Nanobody variants against bacterial serine acetyltransferase

Target, bacterial serine acetyltransferase: MNWLNIYKEDLIRYNGHCNVFIRIWLFLYRKCCYENSSIFKVFYKIAFRLWSDRRGLEISTANPIGGGIYLGHAYNITINPNTRIGRNCNIHKGVVIGQENRGVRKGVPTIGNEVWIGINAAIVGNITIGDDVLIAPNTYVNRDIPSHSVVYGNPCIIKHRDCATEDYVSNKI

Starting nanobody, numbered sequentially rather than by an antibody scheme: QLQLVESGGGLVQAGGSMRLSCAASRNTYDYPVGWHRQAPGKQRELVAKILNEHPKYADSVKGRFTISRDNTKNTVYLQMNSLKVEDTAVYYCAATDSTEDEDYWGQGTQVTVSS

The two are predicted to dock like this:
């Protein structure tokens, strides 16, 4: 896997407006995800952890997020390491993507492509979120979400919308 | 209204393979579609589900079962390999339309795994 190509895909999403902190974060993130050398990987993992800690970015390299990731207002983002997240997603400040420990939804989410996750949204449990889904700020999602949906509230309300992320997920790869 | 028809069940020896089919009356690509099973005296449990091209599996079947789809036929498949006696159950195809708060279920197909 050519990590440099994926890093470039990430930068495309910012249309030349990627600040220095995020540019360095993305570089370290993609390098750590795909670096095969054990010596260099240790150095990059340490750097990645130190850089991430400056803004409380708790995002593991174990399951790489798909290309073209956009971190909006990148502070205090927590993603369970077993989560799968597709291409062209937006993840904003305060988002939690977490594990459910009980019941029929025990486990972690799977998130599709072109998903826009608003500030302080929480996505929890063994659920699947489809493609082209807009999740409004402060939304609590603990159920499967069909593609082409707008989701809001707690408990969440799910509305169908063709091209749900149009004008939100920009500069797609 | 959505109709789901399962097929492909039957008797198979342990270690064998079987493929279940779930034919839908209309396009289900954008809905979560899954396979559930219920063994006698047990609660119904999710086996595998798929939304678009994103599969998920129960831990008990990971590495042995594969869910897939053929969008030209509106059909979802469950390929079951390395079958065990504990896989014996009635298998149901289900689709969920959360936007309408509707669940659609097939009538079920029996899978029996003999030792």
């Amino acid at each position: 896997m050519n990590w440099l190509n994926i890093y470039k895909e990430d930068l495309i999403r910012y249309n030349g407006h990627c600040n220095v902190f995020i540019r360095i974060w993305l570089f370290l993130y993609r390098k750590c995800c795909y670096e095969n050398s054990s010596i260099f990987k240790v150095f990059y993992k340490i750097a990645f952890r130190l850089w991430s800690d400056r803004r409380g970015l708790e995002i593991s390299t174990a399951n790489p997020i798909g290309g073209g990731i956009y971190l909006g207002h990148a502070y205090n983002i927590t993603i369970n390491p077993n989560t799968r997240i597709g291409r062209n997603c937006n993840i904003h400040k305060g988002v939690v993507i977490g594990q459910e420990n009980r019941g029929v939804r025990k486990g972690v989410p799977t998130i599709g492509n072109e998903v826009w996750i608003g500030i302080n949204a929480a996505i929890v449990g063994n659920i699947t979120i489809g493609d082209d889904v807009l999740i409004a700020p402060n939304t609590y999602v603990n159920r499967d979400i069909p593609s082409h949906s707008v989701v809001y509230g707690n408990p969440c309300i799910i509305k169908h919308r063709d091209c749900a992320t149009e004008d939100y997920v920009s500069n797609k790869i | 209204q959505l109709q789901l028809v399962e097929s492909g069940g039957g008797l198979v020896q342990a270690g064998g393979s079987m493929r279940l089919s779930c034919a839908a009356s209309r396009n289900t690509y954008d809905y979560p579609v899954g396979w559930h099973r219920q063994a006698p005296g047990k609660q119904r449990e999710l086996v595998a589900k798929i939304l678009n091209e994103h599969p998920k599996y129960a831990d008990s079947v990971k590495g042995r079962f594969t869910i897939s789809r053929d969008n030209t036929k509106n059909t979802v498949y469950l390929q079951m390999n390395s079958l065990k006696v504990e896989d014996t159950a009635v298998y149901y195809c289900a689709a969920t339309d959360s936007t309408e708060d509707e669940d659609y279920w097939g009538q079920g197909t029996q899978v029996t795994v003999s030792s």

All structures and binding effects here are model predictions, and experiments might show otherwise.

The first variant combined two binder replacements, Pro32Ala in CDR1 and Ser98Ala in CDR3. The proline had rested against target Asp144, and the serine had hydrogen-bonded to that residue's backbone. The predicted outcome was a gain in binding, and the variant became the baseline. Both alanines touched Asp144, and the Ala98 backbone bonded to target Arg143. Binder Leu51 also reached Asp144, while binder Thr99 left target Ile158. This comparison alone could not apportion the credit.

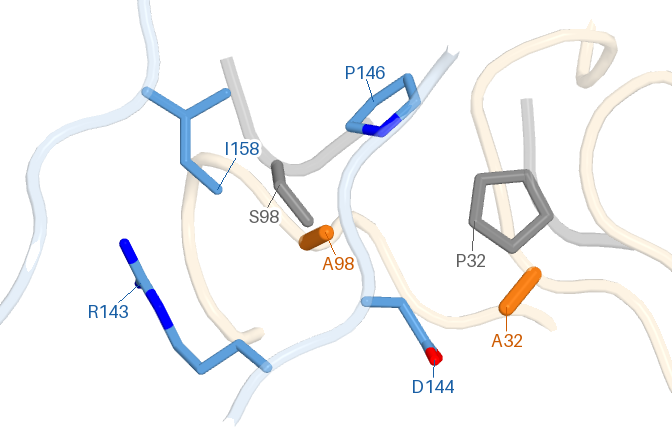
Pro32Ala and Ser98Ala, with old side chains gray, new ones orange, and target Arg143, Asp144, Pro146 and Ile158 blue. Here and below, any dashes link polar atoms that lie close in one sampled model; the discussion ignores those that don't recur across predictions.

Ala32Ile put a larger, branched side chain where the alanine met target Asp144. Following this replacement, the target was predicted to be bound far worse than by the baseline, so Ala32 stayed. No reliable pose emerged, though limited room beside the aspartate was a plausible cause.

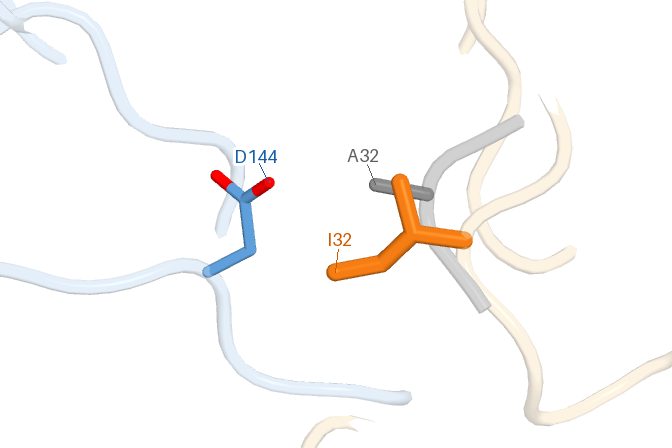
Ala32Ile beside target Asp144.

Asp30Val exchanged an acidic CDR1 residue, which lay against target Pro146, for a hydrophobic one. With valine included, the binder was expected to underperform the baseline badly, and the aspartate was retained. The complex could not be modelled with confidence. Valine might seem a natural partner for a proline ring, but the loop may have depended on the polarity or backbone preferences of aspartate.

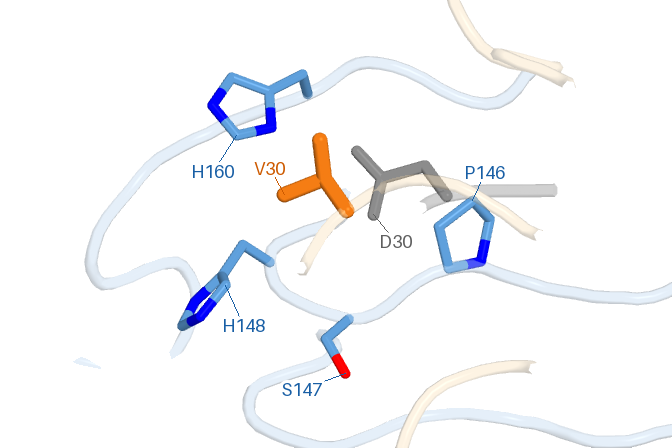
Asp30Val with target Pro146, Ser147, His148 and His160.

Ala98Ser restored the CDR3 hydroxyl, where alanine had touched target Asp144 and made a backbone hydrogen bond to Arg143. This variant was a keeper, predicted to bind better, and became the baseline. Serine preserved the Arg143 bond and regained the one to the Asp144 backbone, the likely source of the gain. The design now differed from the start only by Pro32Ala, which identified that replacement as the helpful half of the original pair.

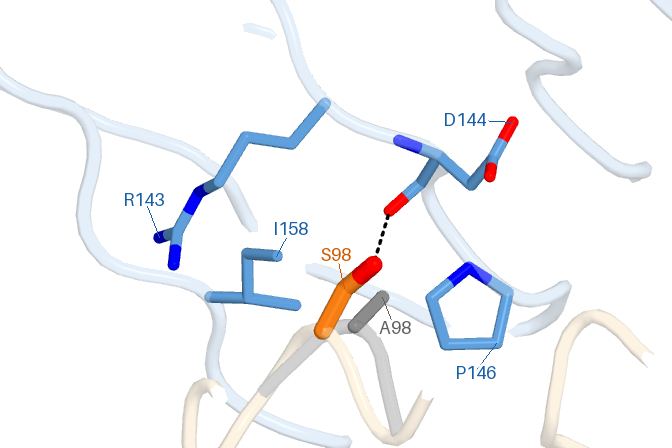
Ala98Ser with target Arg143, Asp144, Pro146 and Ile158.

Asp30Leu and Lys56Tyr came together. The aspartate had contacted target Pro146, while the CDR2 lysine had hydrogen-bonded to target Thr110 and Asn126 and to the backbone of Val108 and Ile127. Owing to the pair, the modelled complex weakened greatly, and both were discarded. There was no dependable structure to inspect. Tyrosine could hardly reproduce an ammonium group's bonds to several acceptors, but losing Asp30 had already proved costly, so either replacement might have sufficed.

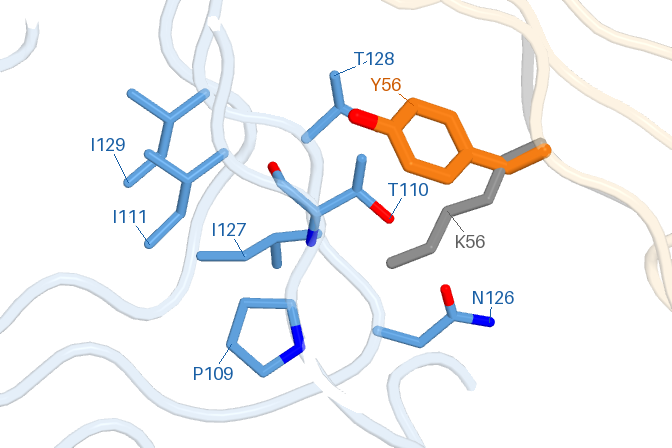
Lys56Tyr, laid onto the baseline pose, near target Thr110, Asn126 and Ile127.

Asn52Ser shortened a CDR2 residue that had leaned on target Ser147 and hydrogen-bonded to both its side chain and its backbone. The computed effect was a strong destabilization of the complex, and Asn52 remained. Serine still made both kinds of bond, and binder Thr99 reached target Ile158, but binder Ala32 lost target Asp144 and binder Lys49 lost the backbone of target Asn126. Perhaps the shorter side chain held Ser147 only by shifting the nanobody at the expense of other contacts.

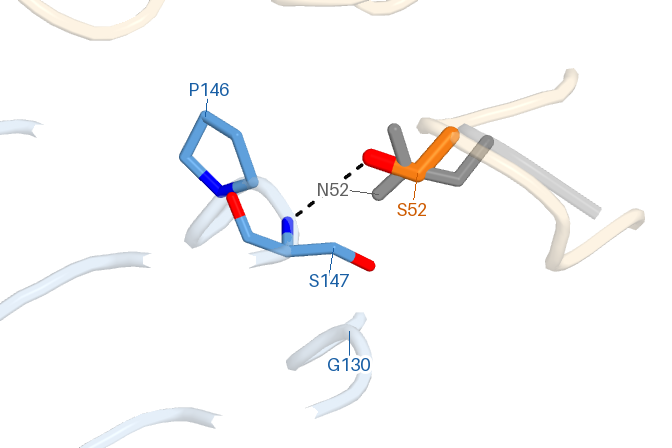
Asn52Ser with target Gly130, Pro146 and Ser147.

His54Tyr enlarged a CDR2 ring that had lain across target Thr128, Gly130 and Asp131 and hydrogen-bonded to that aspartate. The outcome was a predicted gain in binding, and Tyr54 entered the baseline. Tyrosine kept those interactions and extended to target Gly112, although binder Asn52 fitted less closely against target Ser147. Glycines leave the backbone accessible to a flat ring, and the larger ring probably covered this surface better while still offering Asp131 a donor.

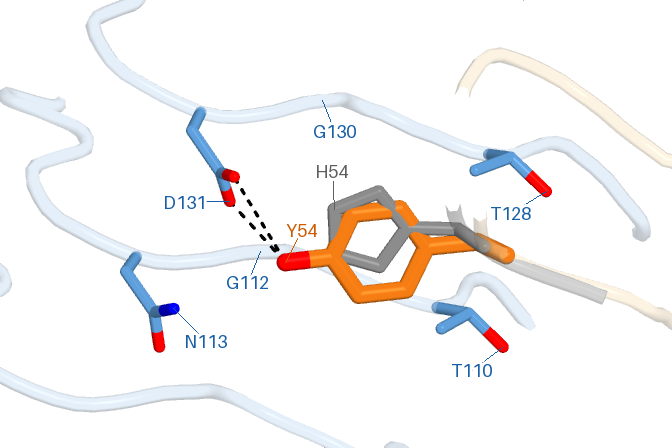
His54Tyr with target Gly112, Thr128, Gly130 and Asp131.

Ser98Gly removed the side chain from the residue that bonded to target Arg143 and the Asp144 backbone. After this replacement, the target was expected to be held far more weakly, and the baseline stood. Glycine only grazed target Arg143, Asp144 and Ile158, and binder Asp30 and Ala32 lost their packing. The missing hydroxyl, together with a more flexible backbone, may have loosened both CDR3 and CDR1.

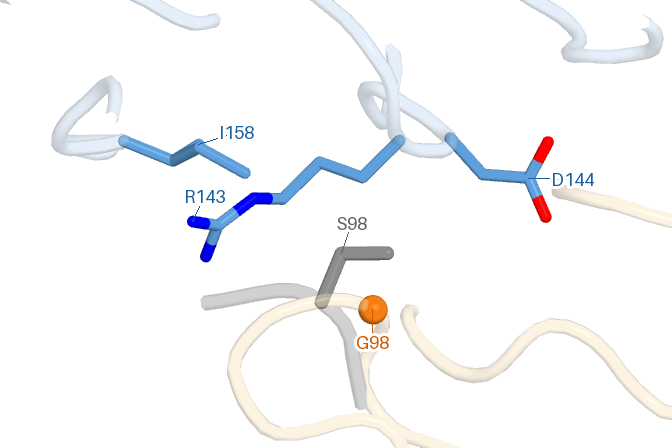
Ser98Gly with target Arg143, Asp144 and Ile158.

Ala32Val added two methyl groups to the side chain facing target Asp144. With valine in place, the binder was predicted to track the baseline closely, and alanine was carried forward. Valine touched the same aspartate and found no new partner. The site apparently accommodated this much bulk without rewarding it, whereas isoleucine, one carbon larger, seemed to exceed the space.

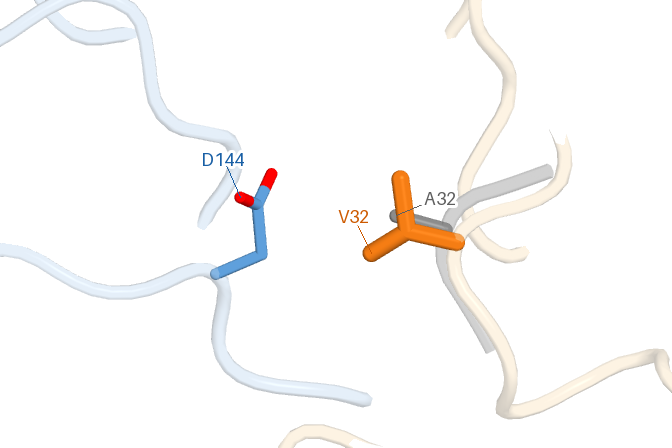
Ala32Val beside target Asp144.

Ser98Tyr placed a phenol where serine had bonded to target Arg143 and Asp144. This variant was dropped, its computed binding being far worse. Tyrosine lay against Asp144 but made neither hydrogen bond. Binder Asn52 settled closer to target Ser147, while the CDR1 packing and the bond from binder Lys49 to target Asn126 disappeared. A hydroxyl carried so far from the backbone presumably could not stand in for that of serine.

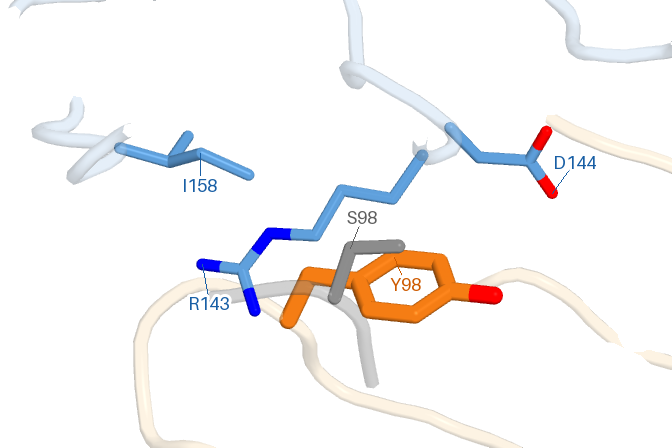
Ser98Tyr with target Arg143, Asp144 and Ile158.

Asn52Ser was then paired with Tyr54Asn, altering both the residue bonded to target Ser147 and the ring covering target Gly112, Thr128, Gly130 and Asp131. With these replacements the predicted complex weakened sharply, and neither was kept. Its geometry was too uncertain to read. Because Asn52Ser had been very damaging alone, the cost of removing the ring could not be separated out.

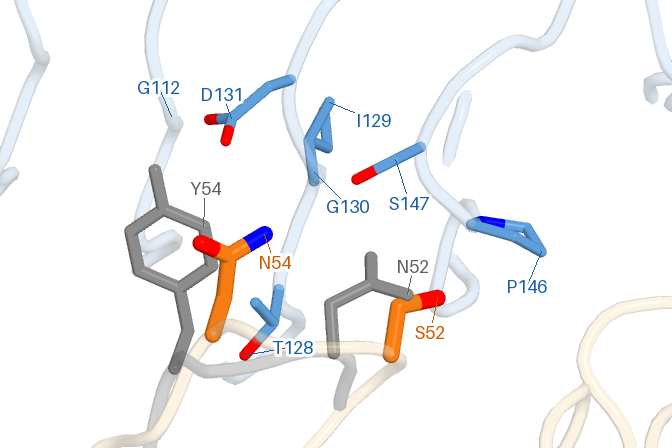
Asn52Ser and Tyr54Asn with target Gly112, Thr128, Asp131 and Ser147.

Leu51Phe introduced an aromatic ring in CDR2, where leucine had nestled among target Thr128, Asp144, Ile145 and Pro146. The replacement severely destabilized the modelled complex, so leucine stayed. No trustworthy placement was found. Both side chains are hydrophobic, which suggested a problem of shape, with the rigid ring too broad for a niche that suited leucine.

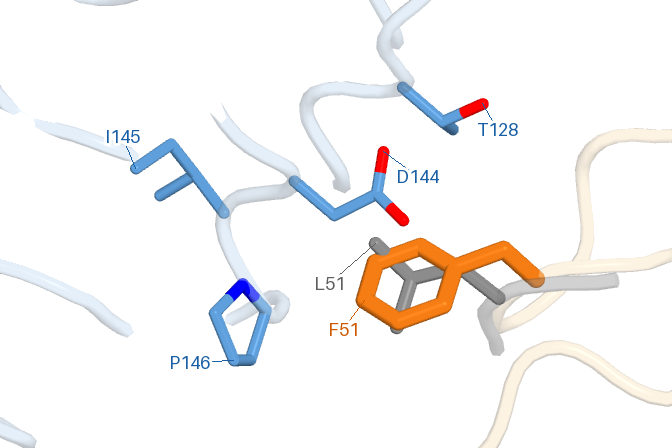
Leu51Phe among target Thr128, Asp144, Ile145 and Pro146.

Tyr54Gln substituted a flexible amide for the ring that spanned the target's glycine-containing patch and bonded to Asp131. The predicted outcome was a large loss of binding, and tyrosine was retained. The new contacts could not be assigned reliably. Glutamine can also donate a hydrogen bond, so the flat surface shared by histidine and tyrosine was probably what it lacked.

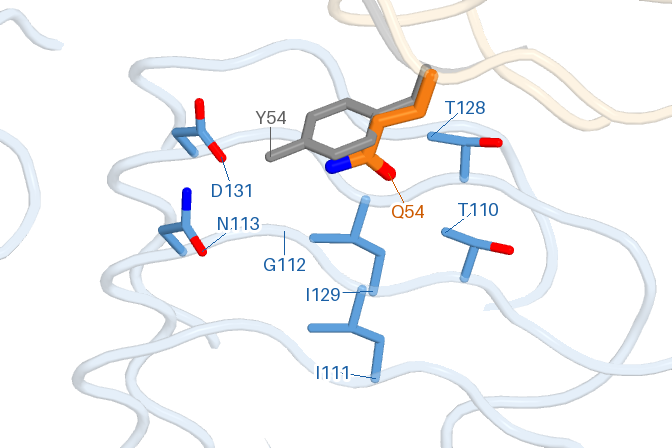
Tyr54Gln, laid onto the baseline pose, near target Gly112, Thr128 and Asp131.

Tyr54Arg brought a positive charge to the position that contacted target Asp131 and the neighboring glycines. Following the replacement, the target was predicted to be bound much less well, leaving the baseline unchanged. A salt bridge was conceivable, but no credible pose supported one. Opposite charge seemed a poor substitute for the fit of an aromatic ring.

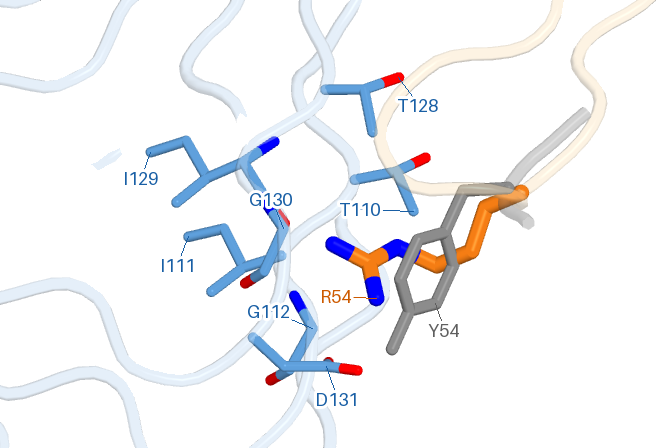
Tyr54Arg, laid onto the baseline pose, near target Gly112, Thr128, Gly130 and Asp131.

Lys49Asn was combined with Ser98Tyr. The CDR2 lysine had formed a salt bridge with target Asp144 and bonded to the Asn126 backbone, while the serine had engaged target Arg143 and Asp144. Carrying both, the binder was expected to fall far short of the baseline and was set aside. Asn49 scarcely reached Asp144, though Tyr98 touched and hydrogen-bonded to it. Binder Lys56 left target Val108 and took over the former partners of Lys49, and CDR1 lost its packing. That rearrangement hinted that the site favored a positive charge, but Ser98Tyr alone had already caused a large loss.

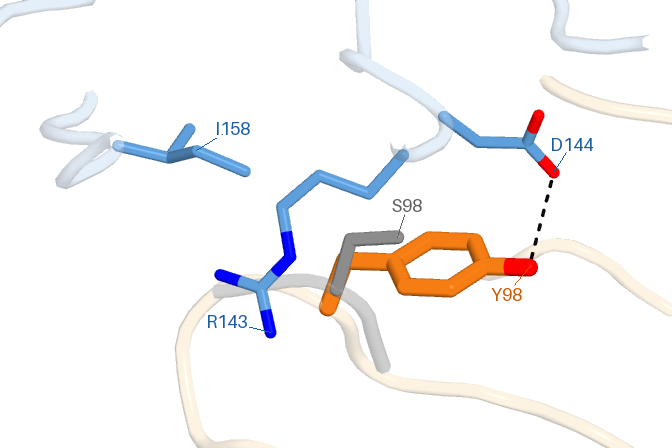
Ser98Tyr in the double variant, with target Arg143, Asp144 and Ile158.

Asn52Leu replaced the amide bonded to target Ser147 with a hydrocarbon of similar size. This variant was rejected, with far poorer predicted binding. It yielded no convincing pose, but a leucine side chain cannot form hydrogen bonds and would probably have left Ser147 without a polar partner.

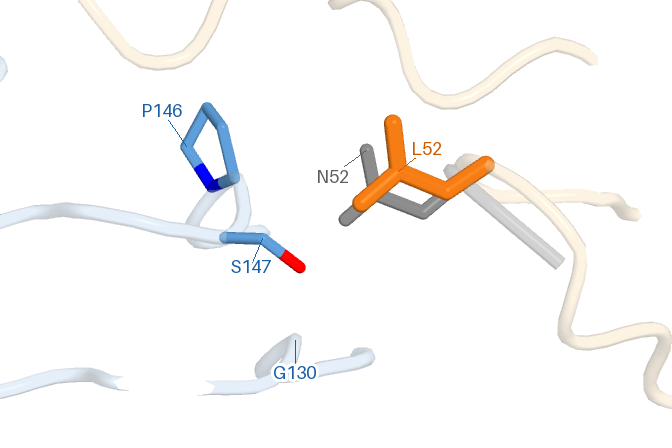
Asn52Leu with target Gly130, Pro146 and Ser147.

Asn52Ile and Ser98His changed the binder's hydrogen-bonding partners for target Ser147 and for target Arg143 and Asp144, respectively. Owing to the two replacements, the computed complex became much weaker, and the baseline held. The binding arrangement remained unresolved. Lost polarity at position 52 and added bulk at 98 were both plausible causes, and this variant could not distinguish them.

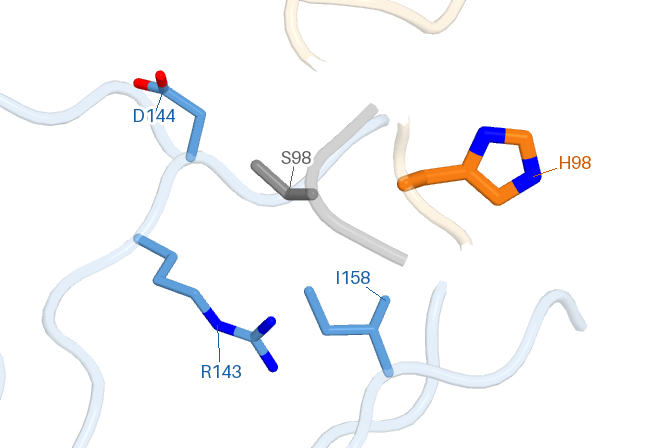
Ser98His, laid onto the baseline pose, near target Arg143, Asp144 and Ile158.

Ser98Lys put a long, positive side chain where serine had bonded to target Arg143 and the Asp144 backbone. In the prediction it greatly destabilized the complex, and serine was kept. Lysine lost both bonds and lay against target Pro146, forming no salt bridge with Asp144. It was probably too long to serve the nearby backbone.

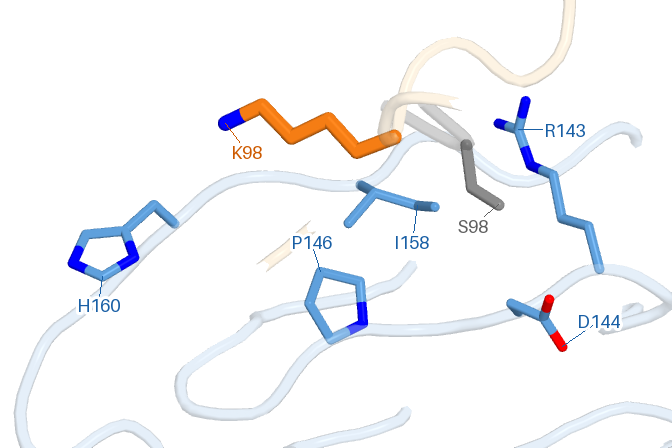
Ser98Lys with target Arg143, Asp144, Pro146, Ile158 and His160.

The best design overall carried Pro32Ala and His54Tyr, with serine back at position 98. It was predicted to bind far better than the start, although its interface was modelled with only moderate confidence.

Final sequence: QLQLVESGGGLVQAGGSMRLSCAASRNTYDYAVGWHRQAPGKQRELVAKILNEYPKYADSVKGRFTISRDNTKNTVYLQMNSLKVEDTAVYYCAATDSTEDEDYWGQGTQVTVSS

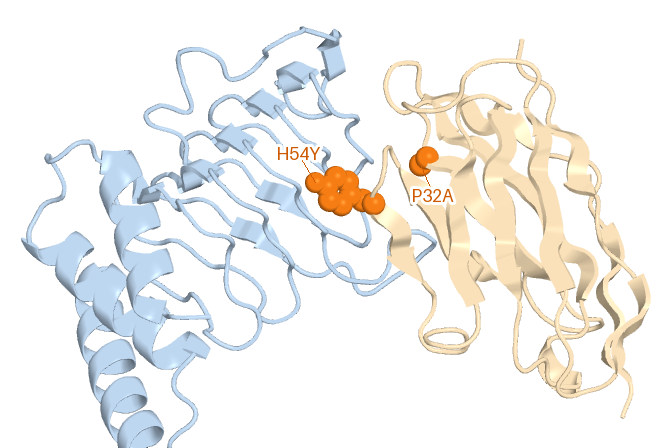
The whole final complex, with the target pale blue, the binder pale orange, and the Ala32 and Tyr54 side chains as orange spheres.

The predictions favored a binder that met this target's loops with closely fitted side chains, many of them bonding to exposed backbone. CDR2 carried most of the interface. It did best with leucine at 51 between target Thr128 and Pro146, asparagine at 52 to pair with target Ser147, and an aromatic donor at 54, tyrosine ahead of histidine, over the target's glycines and Asp131. Binder Lys49 and Lys56 supplied positive charge and hydrogen bonds around target Asp144, Asn126 and Thr110, though neither was replaced alone, so their importance rested mainly on the modelled contacts.

In the other binder loops, the predictions favored aspartate at 30, a small residue such as alanine or valine at 32, and serine at 98, whose short hydroxyl reached the backbone of target Asp144. They argued against hydrophobic replacements at 30 or 52, shortening 52 to serine, proline or isoleucine at 32, phenylalanine at 51, giving up the ring at 54, and either glycine or a large side chain at 98. Placing a new positive charge near a target aspartate did not make up for lost fit at either 54 or 98.